# Nanobody substitutions against an HPr family phosphocarrier protein

The target is the HPr family phosphocarrier protein of *Ferrimonas aestuarii*.

Target sequence: MSLTRRLKVVNRLGLHARAATRLAQVANSFDAEIEVSHGDQQASANSVLALLMLQTCQGEEVEVHCSGEQAEQAMDAITTLFSSRFDEED

Starting nanobody, numbered sequentially rather than by an antibody scheme: QVQLQESGGGLVQAGGSLRLSCAASGRTSSILTMGWFRQAPGKEREFVAAIQFIFERTYDADSVKGRFAISRDNAKNTVYLQMNSLKPEDTAVYYCAASEYVSGVADEERYAYWGQGTQVTVSS

Here is the predicted structure of the unmutated complex.
């Protein structure tokens, strides 16, 4: 199964080290392959360094692609993480 | 392939406390949210509280805020509902439920697995 969704980065610091680490941790919880794209760049959600190289700031959108056995559950969790500002207050 | 077993219900006087437990067994690794719902006689089943496993967040209905608290024992795959300052209006069958999703914690349709329910009766 394969799902794609555009998600907005709403936390003030954007996809910085803590946010990228949290995303990678959540992504690793699922039997799914998860890829995040920003512009012409792509990153596996399992790689904090690749995520940081996307250089995504507050207000920007990324495209998230999930495939595999738990693609729906993974997308649901990642969407929740983005909308909750990666558990950051701002 | 997930089984939920509630315990801890019973009769209690108004102002009293009860602690409900829900033990999950089977393929529990797929569970991401557990929650409690209740149904009073003649009413629709309503959301009481939920806990998200990955985010470790808790949610509770306005009617029970400050009186009920949901918690989890990770080692036992068990979720608890501590009910304090009980009122006759809390009388209901309480159901434990589990979901493979983190969103929609108050939406019954998110929960694929349900216990048989445990009766809580609060006398005036």
């Amino acid at each position: 199964m394969s799902l794609t969704r555009r998600l907005k980065v709403v936390n003030r610091l954007g996809l910085h080290a803590r946010a990228a680490t949290r995303l990678a941790q959540v992504a690793n919880s699922f039997d799914a392959e998860i890829e995040v794209s920003h512009g012409d760049q792509q990153a596996s959600a399992n790689s904090v360094l690749a995520l940081l190289m996307l250089q995504t700031c507050q207000g920007e959108e990324v495209e998230v692609h999930c495939s595999g056995e738990q693609a729906e559950q993974a997308m649901d969790a990642i969407t929740t993480l983005f909308s909750s500002r990666f558990d950051e207050e701002d | 392939q997930v089984q939920l077993q509630e315990s801890g219900g019973g009769l209690v006087q108004a102002g009293g406390s009860l602690r409900l437990s829900c033990a999950a067994s089977g393929r529990t690794s797929s569970i991401l949210t557990m929650g409690w719902f209740r149904q009073a006689p003649g009413k629709e089943r309503e959301f009481v509280a939920a806990i998200q496993f990955i985010f470790e967040r808790t949610y509770d209905a306005d009617s029970v805020k400050g009186r009920f608290a949901i918690s989890r024992d990770n080692a036992k795959n068990t979720v608890y509902l501590q009910m304090n300052s009980l009122k006759p209006e809390d009388t209901a069958v309480y159901y434990c439920a589990a979901s493979e999703y983190v969103s929609g914690v108050a939406d019954e349709e998110r929960y694929a697995y349900w216990g048989q329910g445990t009766q809580v009766t609060v006398s005036s």

Every structure and outcome here is a computed view of the interface, with no laboratory measurement behind it.

## 1. Tyr101→Arg

Tyr101→Arg, in the binder's CDR3, scores below the starting design. The tyrosine hydrogen-bonds to target Glu72 and lies against Glu72, Gln73 and Asp76, whereas the arginine variant cannot be placed reliably. A positive charge might seem suited to this acidic patch, but it apparently cannot replace the ring's fit.

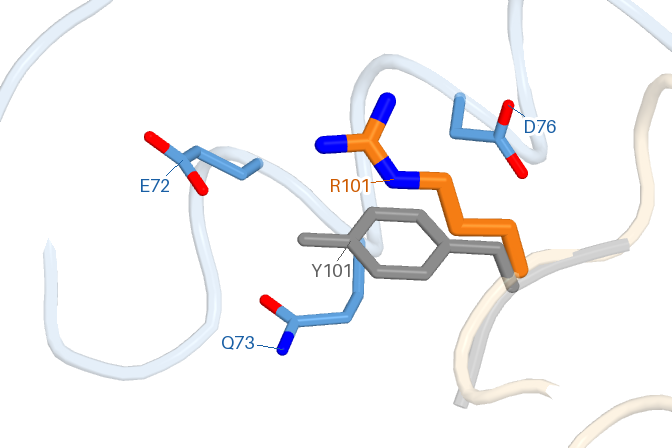
Tyr101→Arg, with the old side chain in gray, the new one in orange and target Glu72, Gln73 and Asp76 in blue. Only one of the repeated predictions is pictured each time, with dashes for its possible hydrogen bonds; the text goes by what most predictions agree on, which may be fewer bonds.

## 2. Ser103→Tyr

Ser103→Tyr in CDR3 brings a large predicted loss. Serine hydrogen-bonds to target Asp76 through backbone and side chain; with tyrosine, the binding mode becomes uncertain. The ring probably carries its hydroxyl too far out to reproduce that geometry.

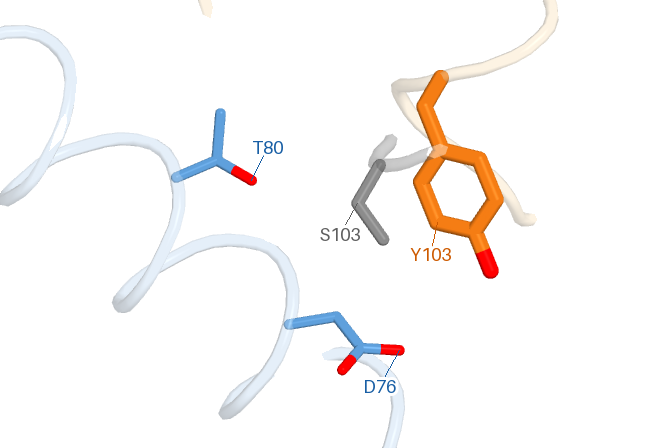
Ser103→Tyr beside target Asp76 and Thr80.

## 3. Ser103→Gly and Arg110→Gly

The CDR3 pair Ser103→Gly and Arg110→Gly scores far below the start. It removes the serine hydroxyl and the arginine salt bridge, both directed at target Asp76, and no dependable complex emerges. Leaving that carboxylate short of partners is a likely cause, though neither substitution is isolated.

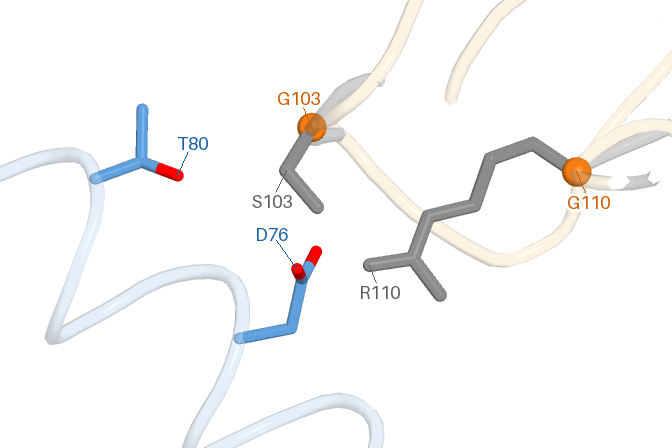
Ser103→Gly and Arg110→Gly, overlaid on the earlier pose, with target Asp76 and Thr80.

## 4. Gln52→Val and Phe55→Trp

With Gln52→Val and Phe55→Trp in CDR2, the variant is far inferior by the score. Gln52 only grazes target Thr80, while Phe55 rests on Thr80 and Leu81. The variant's placement is unreliable. Tryptophan may be too bulky here, but the valine could also be responsible.

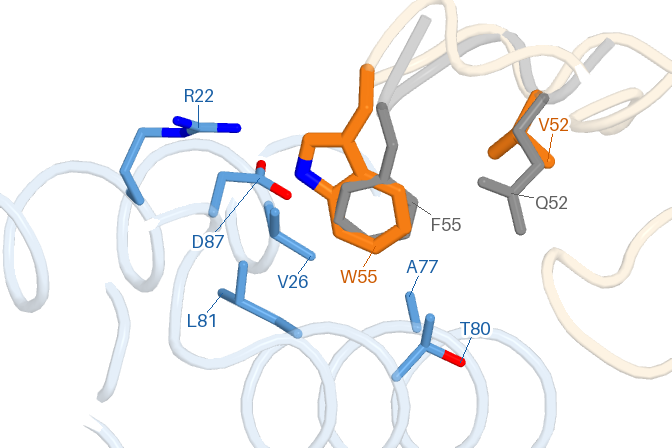
Phe55→Trp and Gln52→Val near target Arg22, Val26, Thr80 and Leu81.

## 5. Leu32→Ser and Met34→Val

Leu32→Ser and Met34→Val in CDR1 give a predicted gain, and both enter the running best. Leucine's packing against target Phe30 dwindles to a light touch with serine, while binder Ile54 gains contact with target Ser29. Position 34 has no lasting target contact in either form. The smaller residues may let the neighbouring CDR2 settle differently, although their contributions cannot be separated.

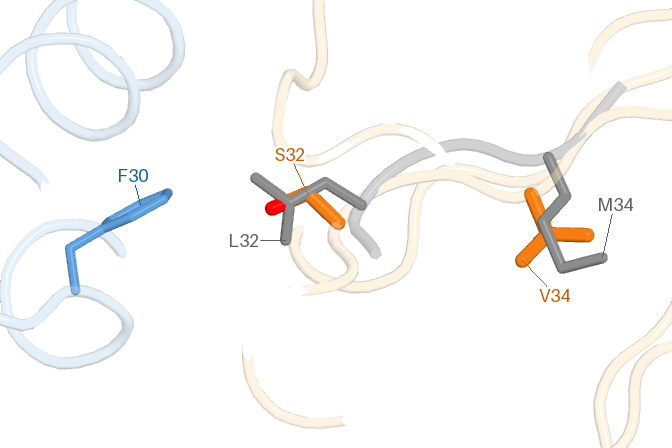
Leu32→Ser and Met34→Val with target Phe30.

## 6. Val102→Gly

Val102→Gly in CDR3 scores far below the running best. Valine nestles against target Asp76, Ala77 and Thr80 while its backbone hydrogen-bonds to Asp76. The glycine variant has no well-defined position on the target, plausibly because it loses that packing and loosens the loop.

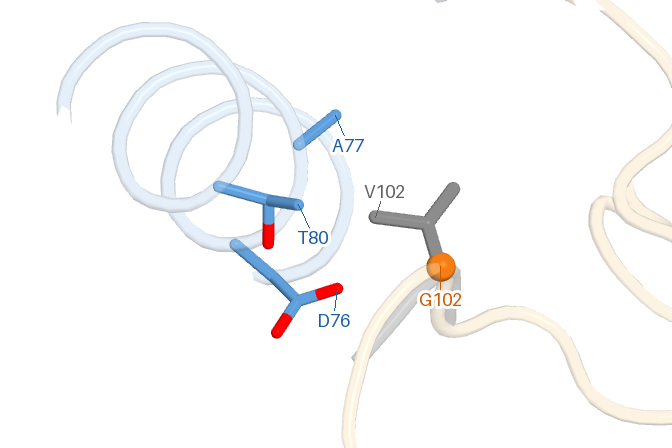
Val102→Gly, overlaid on the earlier pose, with target Asp76, Ala77 and Thr80.

## 7. Phe55→Leu

Phe55→Leu in CDR2 scores about level with the running best and is not kept. Phenylalanine contacts target Thr80 and Leu81; leucine retains Thr80, gives up Leu81 and adds a backbone hydrogen bond to target Arg22. The exchange appears to balance, suggesting that an aromatic ring is dispensable here.

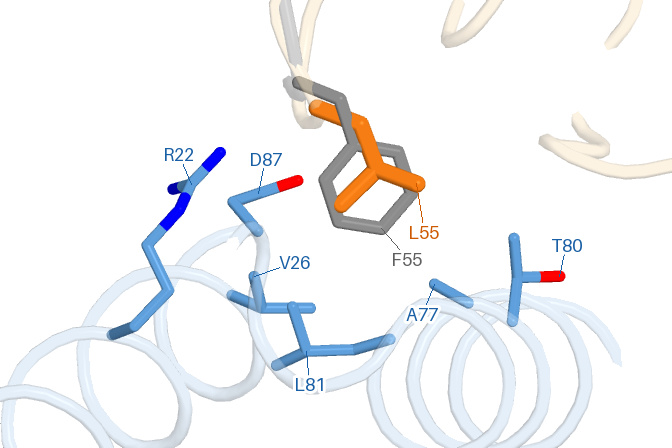
Phe55→Leu among target Arg22, Val26, Thr80 and Leu81.

## 8. Ser29→Arg and Asp107→Glu

Binder Ser29→Arg in CDR1, together with Asp107→Glu in CDR3, produces a predicted loss. Neither position consistently touches the target before or after, so the contacts do not explain the result.

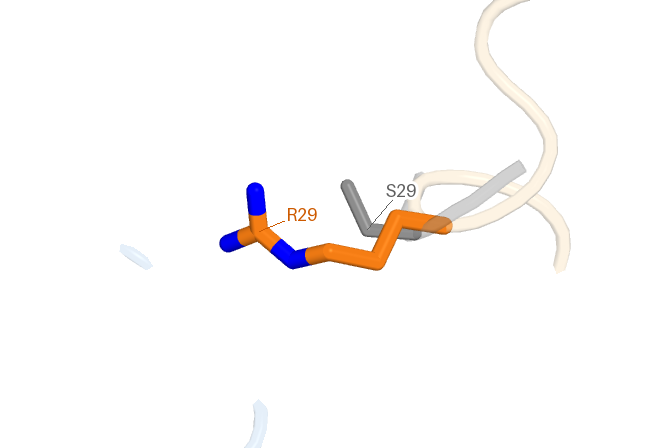
Binder Ser29→Arg, with no target residue close enough to draw.

## 9. Ser32→Lys and Val102→Gln

The variant combining Ser32→Lys in CDR1 and Val102→Gln in CDR3 is far inferior by the score. Lysine makes fuller contact with target Phe30 than serine does, and binder Glu100 now meets target Gln73. Gln102 keeps the backbone bond to target Asp76 and the contact with Ala77, but loses valine's packing on Asp76 and Thr80. That loss may outweigh the additions, though lysine could carry its own cost.

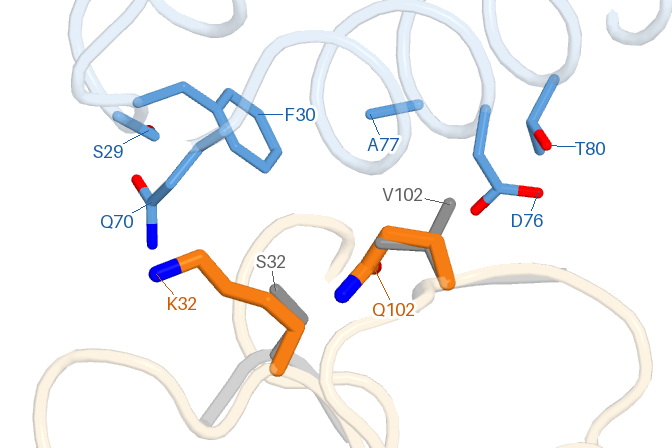
Val102→Gln and Ser32→Lys with target Phe30, Asp76, Ala77 and Thr80.

## 10. Ser30→Ile and Thr58→Lys

Ser30→Ile in CDR1 plus Thr58→Lys in CDR2 scores below the running best. Serine's faint contact with target Gln70 disappears, and position 58 has no stable target partner either way. So small a change leaves the cause unclear.

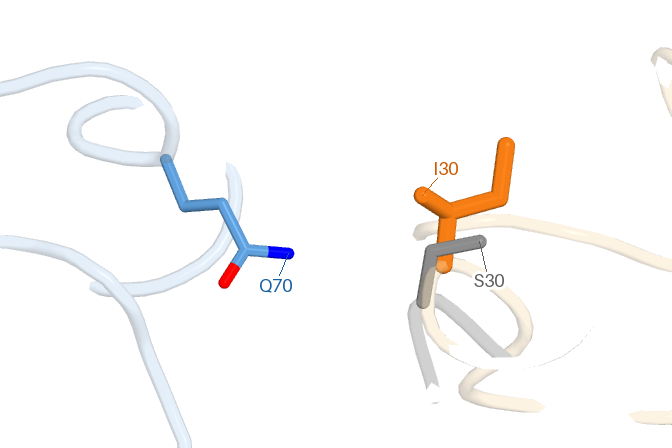
Ser30→Ile near target Gln70.

## 11. Thr28→Ile and Phe55→Leu

Thr28→Ile in CDR1 with Phe55→Leu in CDR2 leaves the score essentially unchanged, and the running best stands. Leucine again trades packing on target Leu81 for a backbone bond to Arg22 while staying against Thr80. Neither residue at binder position 28 engages the target steadily, and that substitution appears neutral.

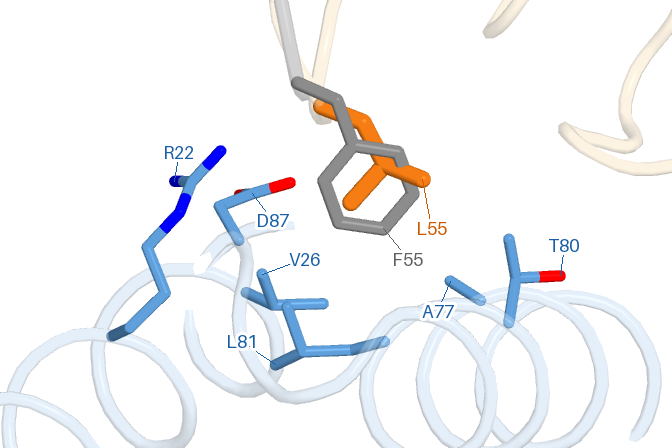
Phe55→Leu with target Arg22, Thr80 and Leu81.

## 12. Ile54→Glu

A large predicted loss follows Ile54→Glu in CDR2. Isoleucine lies against target Ser29 and Phe30, whereas the glutamate variant finds no convincing arrangement. Pressing a carboxylate against a phenyl ring probably strips away its water without supplying a compensating partner.

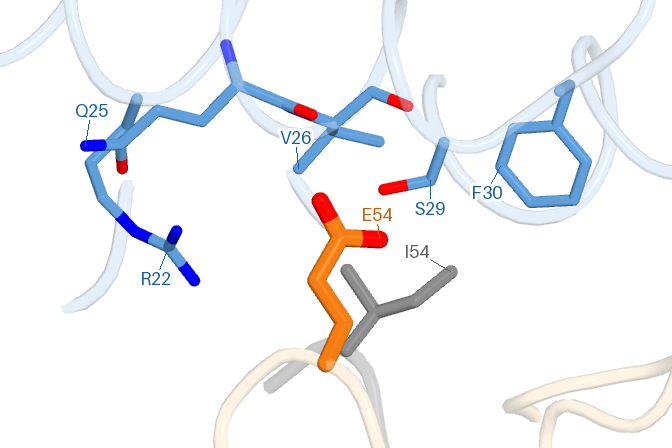
Ile54→Glu, overlaid on the earlier pose, with target Arg22, Val26, Ser29 and Phe30.

## 13. Arg57→His and Ser103→Gln

Together, Arg57→His in CDR2 and Ser103→Gln in CDR3 score far below the running best. Arg57 hydrogen-bonds to target Ser84 and forms a salt bridge with Asp87, while Ser103 bonds to target Asp76. The new complex is too uncertain to read. Histidine is shorter and mostly neutral, and glutamine is longer than serine, so either could disrupt these polar contacts.

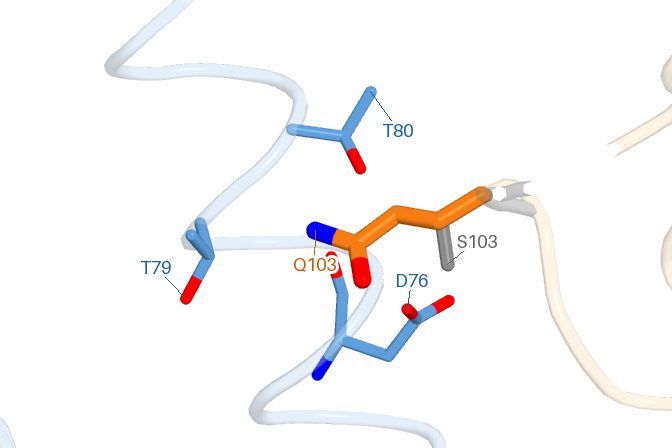
Ser103→Gln, overlaid on the earlier pose, with target Asp76, Thr79 and Thr80.

## 14. Arg57→Tyr and Arg110→Ser

Arg57→Tyr in CDR2 and Arg110→Ser in CDR3 bring a large predicted loss. The arginines pair with target Asp87 and Asp76 respectively, and without them the binder's orientation is unresolved. Charge pairing probably matters, although the share of each arginine is unknown.

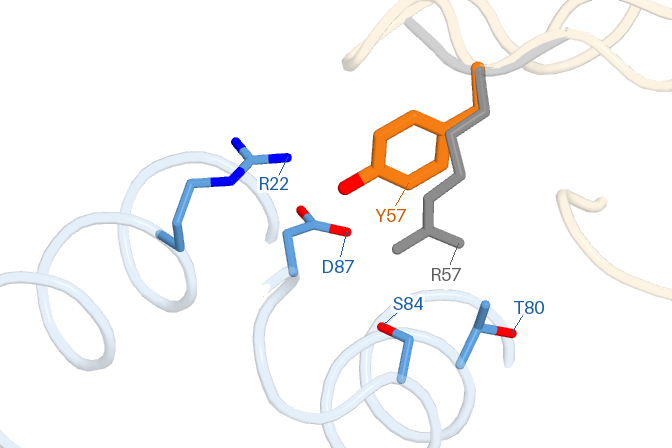
Arg57→Tyr, overlaid on the earlier pose, with target Arg22, Thr80, Ser84 and Asp87.

## 15. Tyr101→His and Val102→Ile

Carrying Tyr101→His and Val102→Ile in CDR3, this variant is far inferior by the score. The original pair covers the target helix from Glu72 to Thr80; the replacements yield no trustworthy model of the interface. Both substitutions are fairly conservative, which suggests a strict shape requirement at one or both positions.

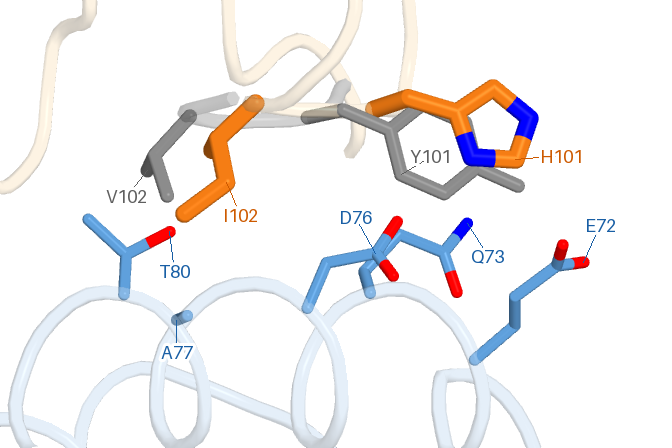
Val102→Ile and Tyr101→His along target Glu72, Gln73, Asp76, Ala77 and Thr80.

## 16. Gln52→Asp

Gln52→Asp in CDR2 is superior by the score and joins the running best. Neither residue holds a consistent target contact in this background, and binder Ile54 loses its packing on target Ser29. The contacts do not account for the gain; an effect on loop shape is one possibility.

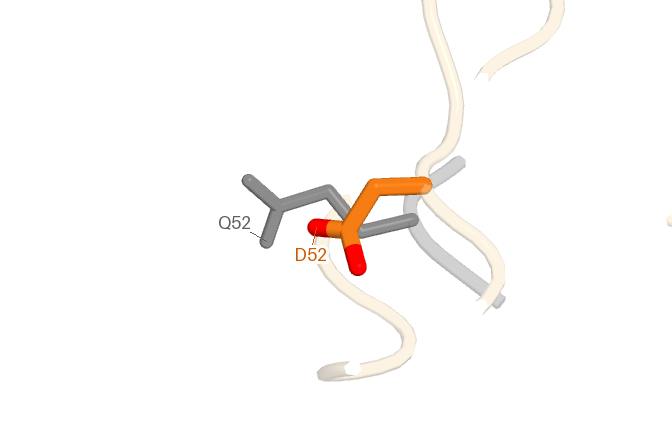
Gln52→Asp, with no target residue near enough to show.

## 17. Phe55→Leu and Thr58→Lys

Phe55→Leu with Thr58→Lys, both in CDR2, scores above the running best, and both are carried forward. Phenylalanine here contacts target Val26, Thr80 and Leu81. Leucine gives up Val26, keeps the others and adds the backbone bond to target Arg22, while binder Ile54 regains target Ser29. Position 58 still lacks a regular target partner. Since leucine alone is neutral in variant 7, the gain may depend on Lys58, the Asp52 background or both.

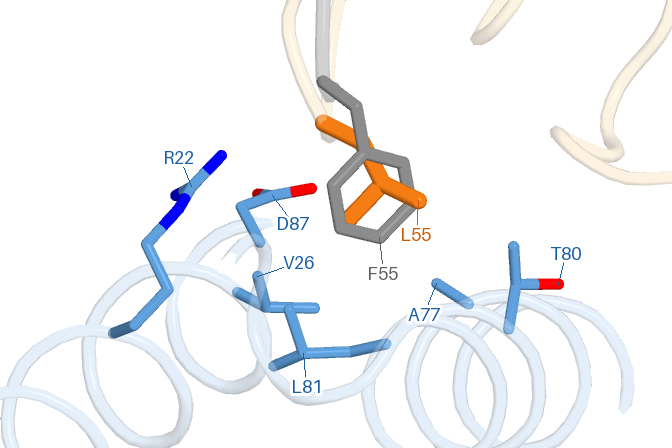
Phe55→Leu beside target Arg22, Val26, Thr80 and Leu81.

## 18. Ser30→Thr and Ser103→Gly

Ser30→Thr in CDR1 and Ser103→Gly in CDR3 give a large predicted loss. Position 30 still brushes target Gln70. Glycine keeps the backbone bond to target Asp76 but lacks serine's side-chain bond, and binder Ile54 loses contact with target Val26. The missing hydroxyl is the likeliest cause, consistent with every other replacement of Ser103, though it is not tested alone.

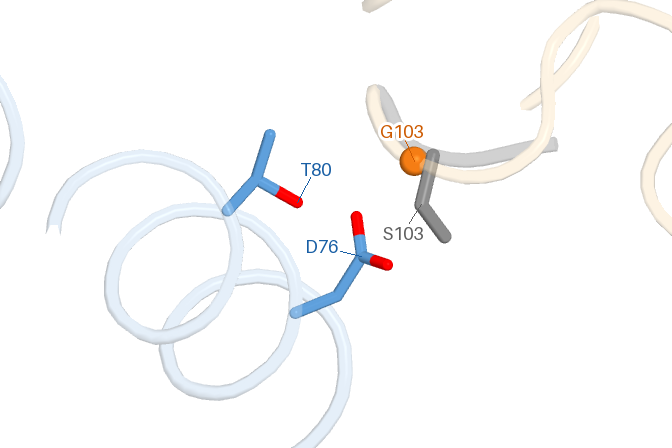
Ser103→Gly beside target Asp76 and Thr80.

## The final design

Variant 17 is the overall best and scores far above the start, with a confidently predicted interface. It carries Leu32→Ser, Met34→Val, Gln52→Asp, Phe55→Leu and Thr58→Lys.

Final sequence: QVQLQESGGGLVQAGGSLRLSCAASGRTSSISTVGWFRQAPGKEREFVAAIDFILERKYDADSVKGRFAISRDNAKNTVYLQMNSLKPEDTAVYYCAASEYVSGVADEERYAYWGQGTQVTVSS

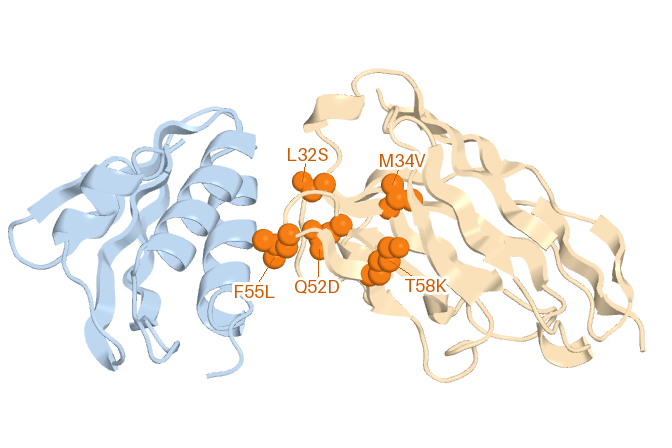
The final complex, with the target in pale blue, the binder in pale orange and side chains that differ from the start as orange spheres.

## What this target wants from a binder

The predictions favor a CDR3 fitted closely around target Asp76. On the binder, that means tyrosine at 101 to lie along the helix and bond to target Glu72, a compact valine at 102, serine's short hydroxyl at 103 and arginine at 110 for the salt bridge. In the final design, binder Glu100 adds a hydrogen bond to target Gln73.

In CDR2, they favor hydrophobic Ile54 against target Val26, Ser29 and Phe30, leucine or phenylalanine at 55 over target Thr80 and Leu81, and Arg57 reaching target Ser84 and Asp87.

The predicted gains all preserve the CDR3 contact residues and include substitutions with little or no direct target contact, although other peripheral changes lose ground. The predictions argue against a negative charge at binder position 54, against removing the salt-bridging arginines and, less conclusively, against tryptophan at 55. Above all, they favor leaving positions 101 to 103 intact, since every variant that alters them is a predicted loss.